# Shaping a nanobody against an actinomycete transcriptional regulator

The target is a transcriptional regulator from Actinomycetes, or possibly one domain of it. The site in question is mostly helical, with adjoining loops and a little strand, and it mixes hydrophobic and charged side chains.

Target sequence: MDATRISELLFGRACRLPIALWILGSQKDRFYQSEPPESLAARTAIRQELERLAEVGLVYKETPDHENRVYYVRTTSPLWEVIRVAAEVIEQLDR

The binder is a 121-residue nanobody that begins with no reliably predicted position on the target.

Starting sequence: QVQLVESGGGLVQPGGSLRLSCAASGITFRTSSMGWYRQAPGKQRELVARSYVFGITEYADSVKGRFTISRDNDKSTVYLQMNSLKPEDTAVYYCNIVLMPSGSGGTDSSWGQGTQVTVSS

Folding the sequences together gives this model.
Amino acid sequence: MDATRISELLFGRACRLPIALWILGSQKDRFYQSEPPESLAARTAIRQELERLAEVGLVYKETPDHENRVYYVRTTSPLWEVIRVAAEVIEQLDR
Amino acid sequence: QVQLVESGGGLVQPGGSLRLSCAASGITFRTSSMGWYRQAPGKQRELVARSYVFGITEYADSVKGRFTISRDNDKSTVYLQMNSLKPEDTAVYYCNIVLMPSGSGGTDSSWGQGTQVTVSS
């Protein structure tokens, strides 16, 4: 069972776990809204999911006054531990 | 204390191939994100390829179809297979690992020392 199916069944959205894990695995804790790869989901789905992750406090949105681009910043929410443990458990289920 | 050991760089003719290796120690490798970056003289360091958990990969447009990132979790090693090399691929290639945060702020990552790749006729 792949990560997108597990994400859908456990978290309700197929793209949630892949996007959250991409954020955790990013070399930087700050990224443009356009940076997550299209292999994760369609652009509209990525944008909507980032808004949901912001609502729960996993990221927060920045729109600097001097720029026209939207950034997200990964927070220190303890909910990130749920995402981290999910990755570890799923890797162990694959063997 | 993450340690990264890079190998596989060198001098190669255009059209040739090289395989870079980066062995990691001191961490839980299976859930770590690992990637290759490069920096040519006078240019900024740029992403070449990155391997995330669950087989998710990311490539720079300039290397798609020519370079392949792969990982061997049992050996805690990431590889970059570089085929059809061009002079513009000449750069120092750096290995990078991102450790998943454990409830603290910021990203915890480490860089290798870099390995020179030179493509010259």

Residues are numbered sequentially along each chain, with no antibody scheme. Every structure and outcome here is computed, and none has been confirmed by experiment. Each step mutates the running best, initially the starting nanobody.

## Step 1: Ser33Glu + Asn96Glu + Ser102Ala + Gly106Asn

Relative to the running best, these mutations make a poorer predicted binder. They add acids to CDR1 and CDR3, but neither version docks convincingly, so contacts cannot explain the result. The set is dropped.

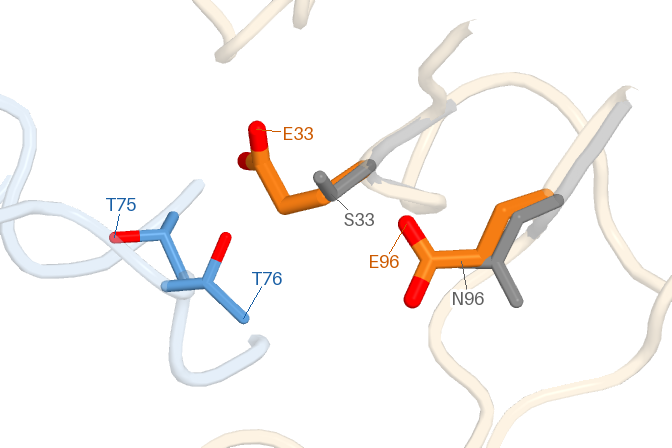
Ser33Glu and Asn96Glu near target Thr75 and Thr76, with the old binder laid onto the new pose; old side chains are gray, new ones orange and target residues blue. Dashes in these pictures mark polar contacts in a single prediction; the text follows the consensus of the predictions, so the two can differ.

## Step 2: Arg30Met + Glu58Ile + Ser104Arg + Gly105Ile

Grafting these onto the running best loosens its predicted grip. Charges in CDR1 and CDR2 turn hydrophobic and CDR3 gains bulk, yet the pose stays uncertain. None is kept.

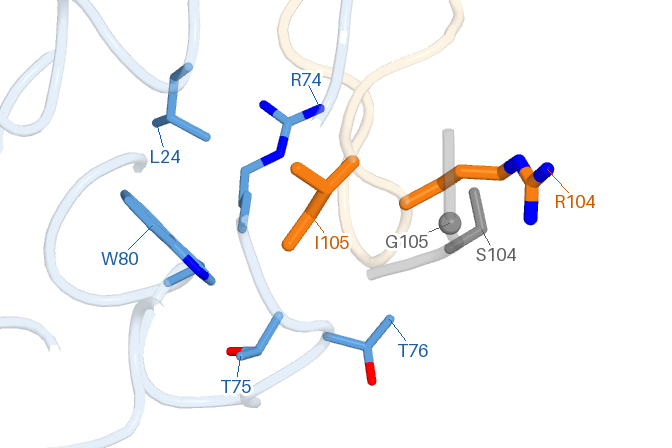
Gly105Ile and Ser104Arg near target Leu24, Arg74, Thr76 and Trp80, with the old binder laid onto the new pose.

## Step 3: Ser33Lys + Glu58Asp + Gly103Ser + Thr107Glu

Weaker binding is computed for this combination. It puts a base in CDR1, shortens a CDR2 acid and makes CDR3 more polar. There are no dependable contacts to interpret, and it is discarded.

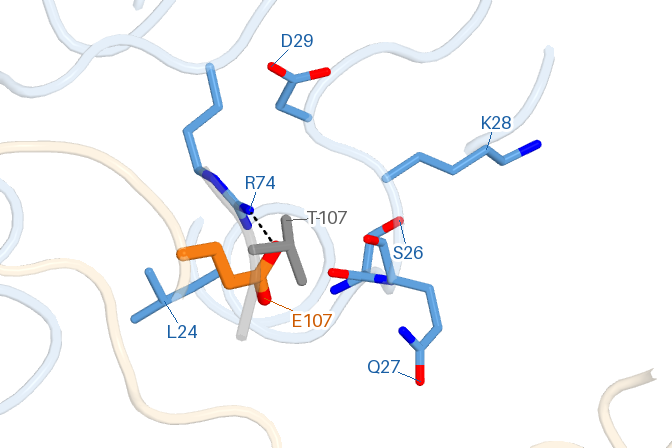
Thr107Glu with target Gln27, Lys28, Asp29 and Arg74.

## Step 4: Ser33Ala + Val98Ser + Ser102Gly

This trio yields a binder predicted to grip less firmly. All three side chains shrink, the docking remains unresolved, and the running best stands.

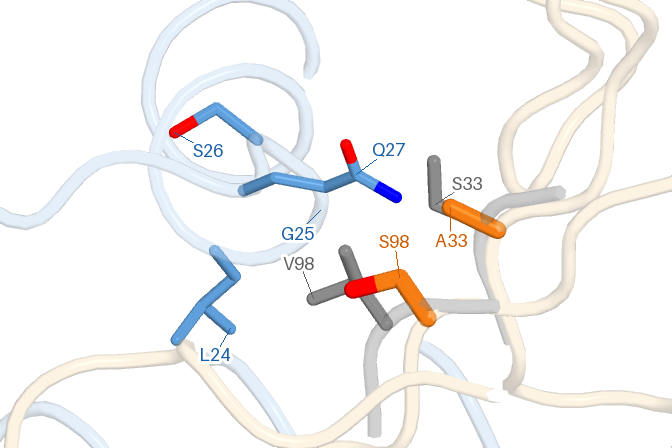
Val98Ser and Ser33Ala beside target Leu24 through Gln27.

## Step 5: Ser33Lys + Arg50Gln + Tyr52Asn

With these introduced, predicted affinity falls. CDR2 gives up a charge and an aromatic ring while CDR1 gains a lysine. Without a trustworthy pose the cause is unknown, and they are set aside.

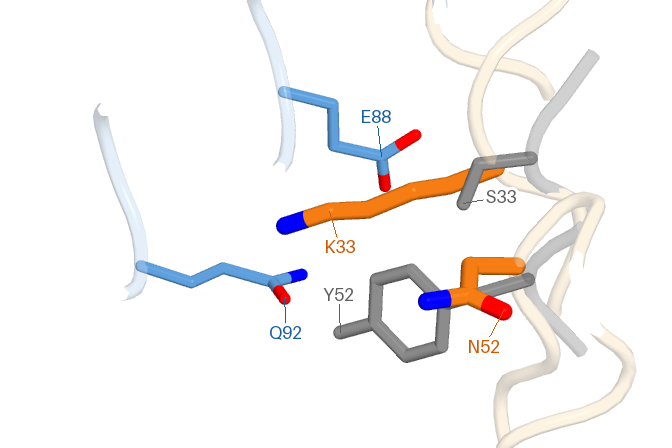
Tyr52Asn and Ser33Lys near target Glu88 and Gln92, with the old binder laid onto the new pose.

## Step 6: Val98Phe + Ser104Pro

This pair makes a poorer predicted binder than the running best. An aromatic ring and a backbone-stiffening proline in CDR3 leave the placement unclear, and neither is retained.

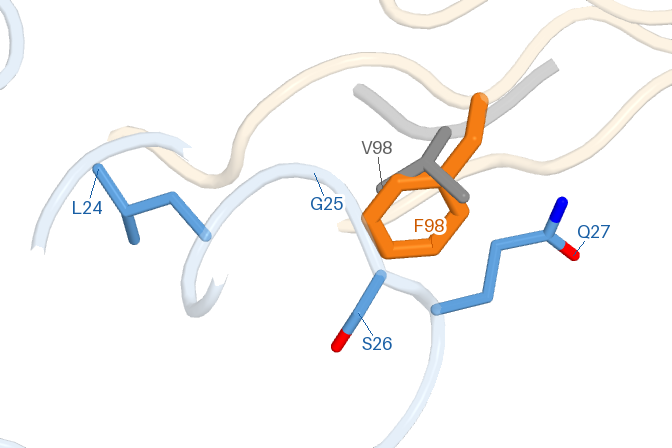
Val98Phe beside target Leu24 through Gln27.

## Step 7: Phe54Leu + Gly106Trp

Adding these to the running best greatly improves its predicted grip, and a defined pose emerges. Leu54 in CDR2 nestles against target Ala3, Leu21, Ile90 and Glu91, with a backbone hydrogen bond to that glutamate. Trp106 in CDR3 rests on target Asp29 and Thr76.

Leucine may fit this largely aliphatic patch better than a rigid phenyl ring, though the two mutations cannot be credited separately. Both enter the running best.

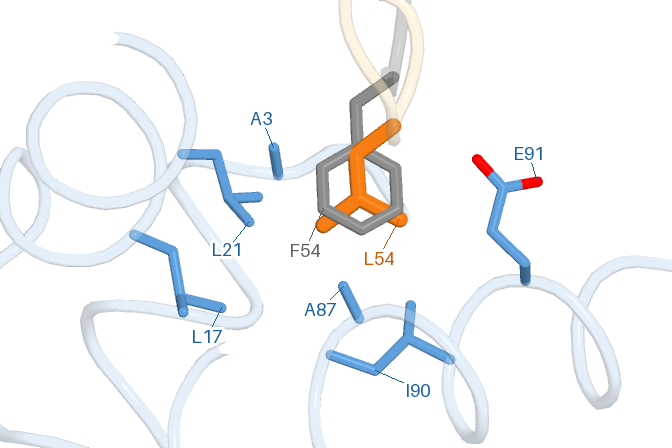
Phe54Leu among target Ala3, Leu17, Leu21, Ala87, Ile90 and Glu91.

## Step 8: Arg50Ile + Pro101Arg

Much weaker binding is computed for this pair. Arg50 in CDR2 hydrogen-bonds to the backbone of target Gly25, which an isoleucine side chain cannot do, and Ile50 finds no lasting contact. In CDR3, Pro101 grazes target Glu81 and Arg84, whereas Arg101 only brushes the like-charged Arg84.

Binder Ile56 also slips off target Leu21, and Trp106 off target Asp29. The missing hydrogen bond plausibly contributes, and the pair is rejected.

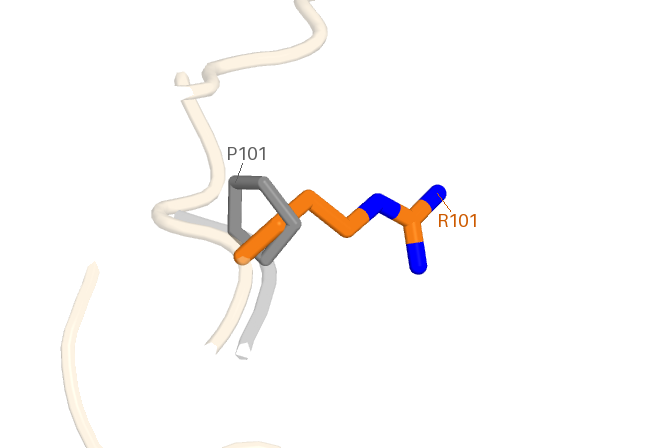
Pro101Arg, with no target residue close enough to be drawn.

## Step 9: Val98Asn + Thr107Tyr

These CDR3 mutations yield a binder predicted to grip far less firmly. Val98 lies against target Gly25 and Gln27, and Asn98 trades that packing for hydrogen bonds to the backbone of target Gly25 and Ser26. Thr107 hydrogen-bonds to target Asp29 and Arg74, while Tyr107 merely leans on Arg74.

The new bonds apparently fail to repay the lost ones and the lost packing. Both mutations are dropped.

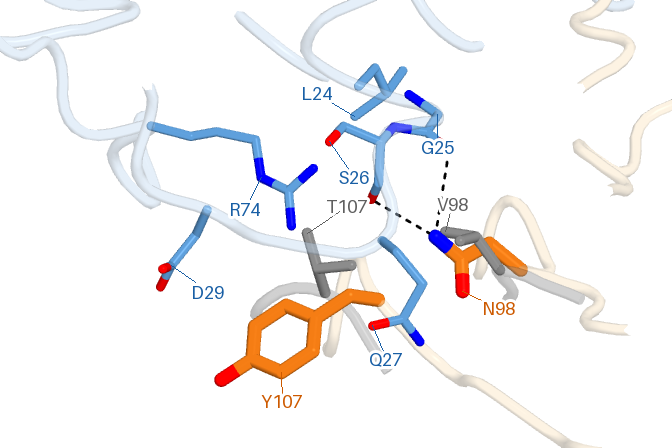
Val98Asn and Thr107Tyr with target Leu24 through Gln27, Asp29 and Arg74.

## Step 10: Ile56Val + Gly105His + Trp106Gln

With these in place, modelled affinity falls. Ile56 in CDR2 covers target Pro18 and Leu21, but the shorter valine meets target Leu40 instead. His105 preserves glycine's backbone bond to target Arg74. Gln106 only skims target Asp29 and Arg74, where tryptophan sat against Asp29 and Thr76.

Reduced packing at either end of the interface could be responsible. The running best is unchanged.

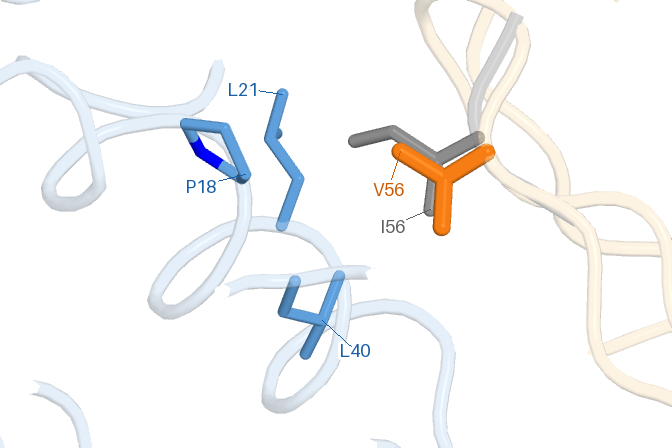
Ile56Val with target Pro18, Leu21 and Leu40.

## Step 11: Val53Leu + Met100Leu + Gly105Arg

Relative to the running best, this set makes a better predicted binder. Val53 in CDR2 touches only target Leu21, whereas the longer leucine also reaches Ala87 and Glu91. Its neighbor Leu54 picks up target Ala87 too.

In CDR3, Leu100 keeps methionine's contacts with target Leu24 and Arg84. Arg105 gives up the backbone bond to target Arg74 and lies against Thr76. Fuller coverage of the hydrophobic patch is a plausible source of the gain, and all three carry forward.

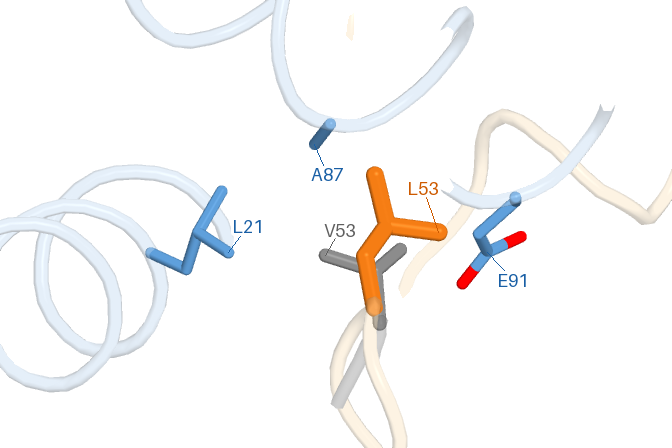
Val53Leu with target Leu21, Ala87 and Glu91.

## Step 12: Thr31Arg + Ser33Ala + Trp106Gln + Thr107Asp

Grafting these on sharply loosens the predicted grip, and the pose becomes unreliable. In the running best, CDR1's Thr31 contacts target Glu88, while Ser33 sits against target Gly25 and hydrogen-bonds to its backbone. Trp106 by now has no persistent contact, and Thr107 just grazes target Arg74.

Alanine lacks serine's hydroxyl, so the Gly25 bond is one suspect among four simultaneous changes. None is kept.

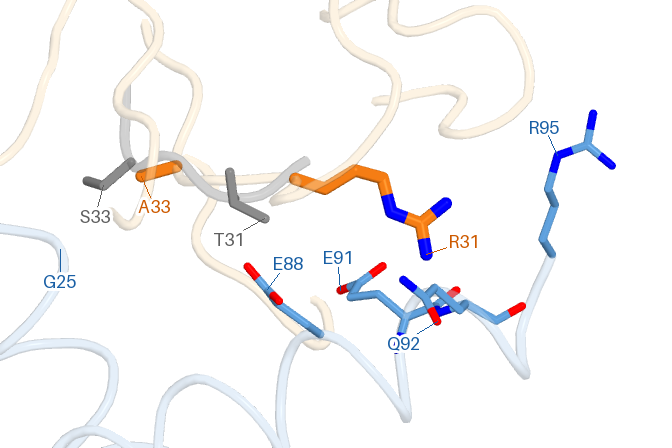
Thr31Arg and Ser33Ala with target Gly25, Glu88, Glu91, Gln92 and Arg95.

## Step 13: Tyr52Gly + Leu54Met

Weaker binding is computed for these CDR2 mutations. Tyr52 hydrogen-bonds to target Trp22 and packs against it and Gly25, all of which glycine forfeits. Met54 retains the backbone bond to target Glu91 but no longer packs against it or Ala87.

Binder Leu53 trades target Ala87 for Leu24 and Gly25, and framework Tyr37 meets target Gln27. These gains seem insufficient, and the pair is discarded.

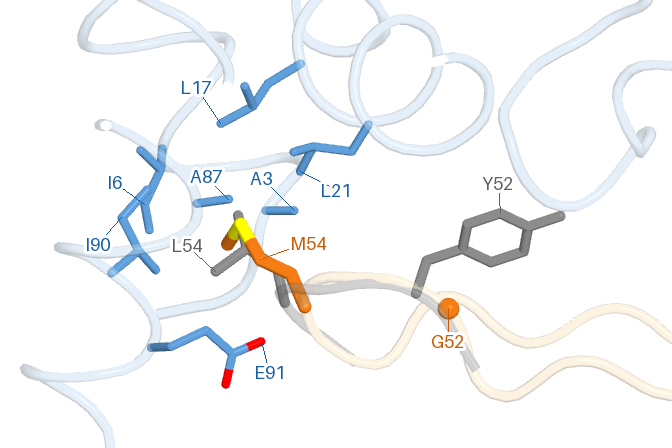
Leu54Met and Tyr52Gly, with target Ala3, Leu21, Ala87, Ile90 and Glu91 among the residues drawn.

## Step 14: Pro101Glu + Ser102Asp + Gly103Ala + Trp106Pro

This CDR3 set yields a binder predicted to grip more firmly. Gly103 offers only a backbone bond to target Glu81. Ala103 keeps it, adds another to target Arg74, and tucks against Leu24, Trp80, Glu81 and Arg84. Pro106 meets target Thr76 where tryptophan had no stable partner, and binder Thr107 regains its bond to target Asp29.

Glu101, like the proline before it, makes only glancing contact. Asp102 replaces a lightly touching serine and sits near the like-charged target Glu81. Better seating of the loop may outweigh that repulsion, and all four are adopted.

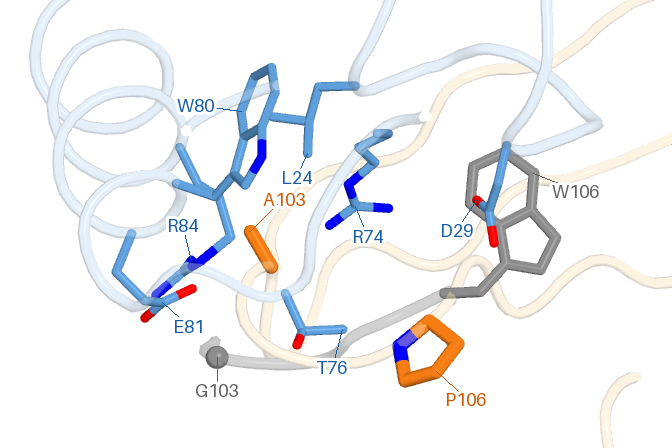
Gly103Ala and Trp106Pro with target Leu24, Asp29, Arg74, Thr76, Trp80, Glu81 and Arg84, with the old binder laid onto the new pose.

## Step 15: Thr31Leu + Met34Ala + Leu99Asn

With these introduced, predicted affinity rises. Leu31 lies against target Glu88 as threonine did, and binder positions 34 and 99 have no steady target contact before or after.

The differences appear elsewhere. Binder Arg30 forms a salt bridge with target Glu88, Glu101 makes a backbone bond to target Arg84, and Ser109 reaches target Gln27, although Val98 leaves target Gly25. The effect may be indirect, through repositioning of the loops. All three join the running best.

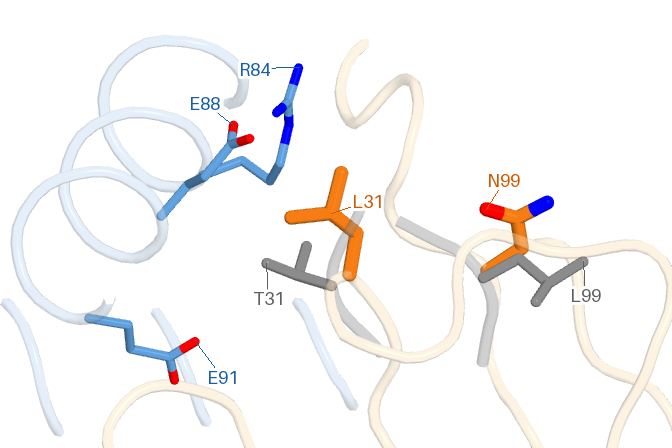
Thr31Leu and Leu99Asn with target Arg84, Glu88 and Glu91.

## Step 16: Leu53Ile + Leu54Ile + Ser104Arg

Relative to the running best, these make a much poorer predicted binder. Ile53 keeps leucine's contacts with target Leu21 and Ala87. Ile54 loses only its packing on target Glu91. Arg104 presses on target Pro78 and Glu81, which serine just brushed. Binder Ile56 also leaves target Leu21, and Ser109 leaves target Gln27.

Isoleucine's branch near the backbone, or arginine's bulk, may shift the fit, but the contacts only partly explain so large a drop. The set is rejected.

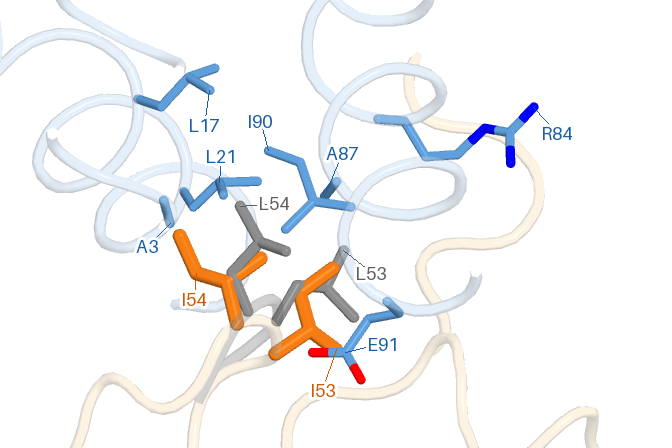
Leu54Ile and Leu53Ile with target Ala3, Leu21, Ala87, Ile90 and Glu91.

## What this target wants from a binder

The best design is the one from step 15, which accumulates steps 7, 11, 14 and 15. It has a confidently modelled interface and far stronger predicted binding than the start.

Final sequence: QVQLVESGGGLVQPGGSLRLSCAASGITFRLSSAGWYRQAPGKQRELVARSYLLGITEYADSVKGRFTISRDNDKSTVYLQMNSLKPEDTAVYYCNIVNLEDASRPTDSSWGQGTQVTVSS

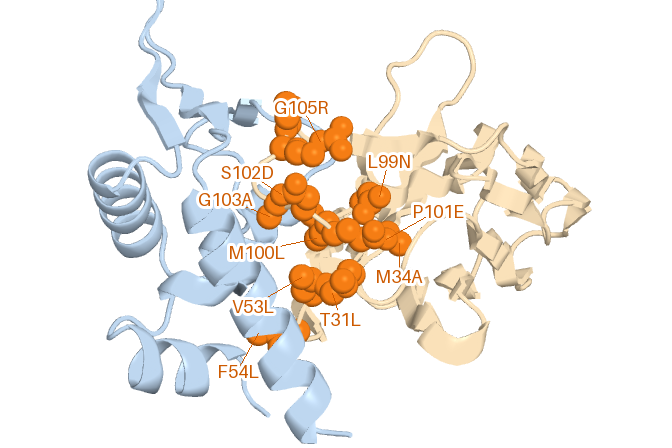
The whole final complex, with the target pale blue, the binder pale orange and side chains that differ from the start as orange spheres.

Every step changes several residues, so single-position preferences are inferences. In CDR2, the predictions favor aliphatic side chains around target Leu21: leucines at 53 and 54 toward Ala87 and Ile90, and isoleucine at 56 toward Pro18. Beside them, binder Tyr52 and Glu58 pack against and hydrogen-bond to target Trp22. Binder Ser33 and Arg50 supply hydrogen bonds to the backbone of target Gly25, while Arg30 and Leu31 engage target Glu88.

In CDR3, they favor leucine at 100 and a small alanine at 103 against target Leu24, with backbone bonds from this stretch to target Arg74, Glu81 and Arg84. Binder Val98 packs on target Gln27, Pro106 on target Thr76, and the compact, polar Thr107 bonds to target Asp29 and Arg74.

The predictions argue against combinations that strip the hydrogen-bonding groups from binder positions 33, 50 or 52, replace the leucines at 53 and 54, shorten Ile56, make 98 polar, or put bulky side chains at 104 or 107.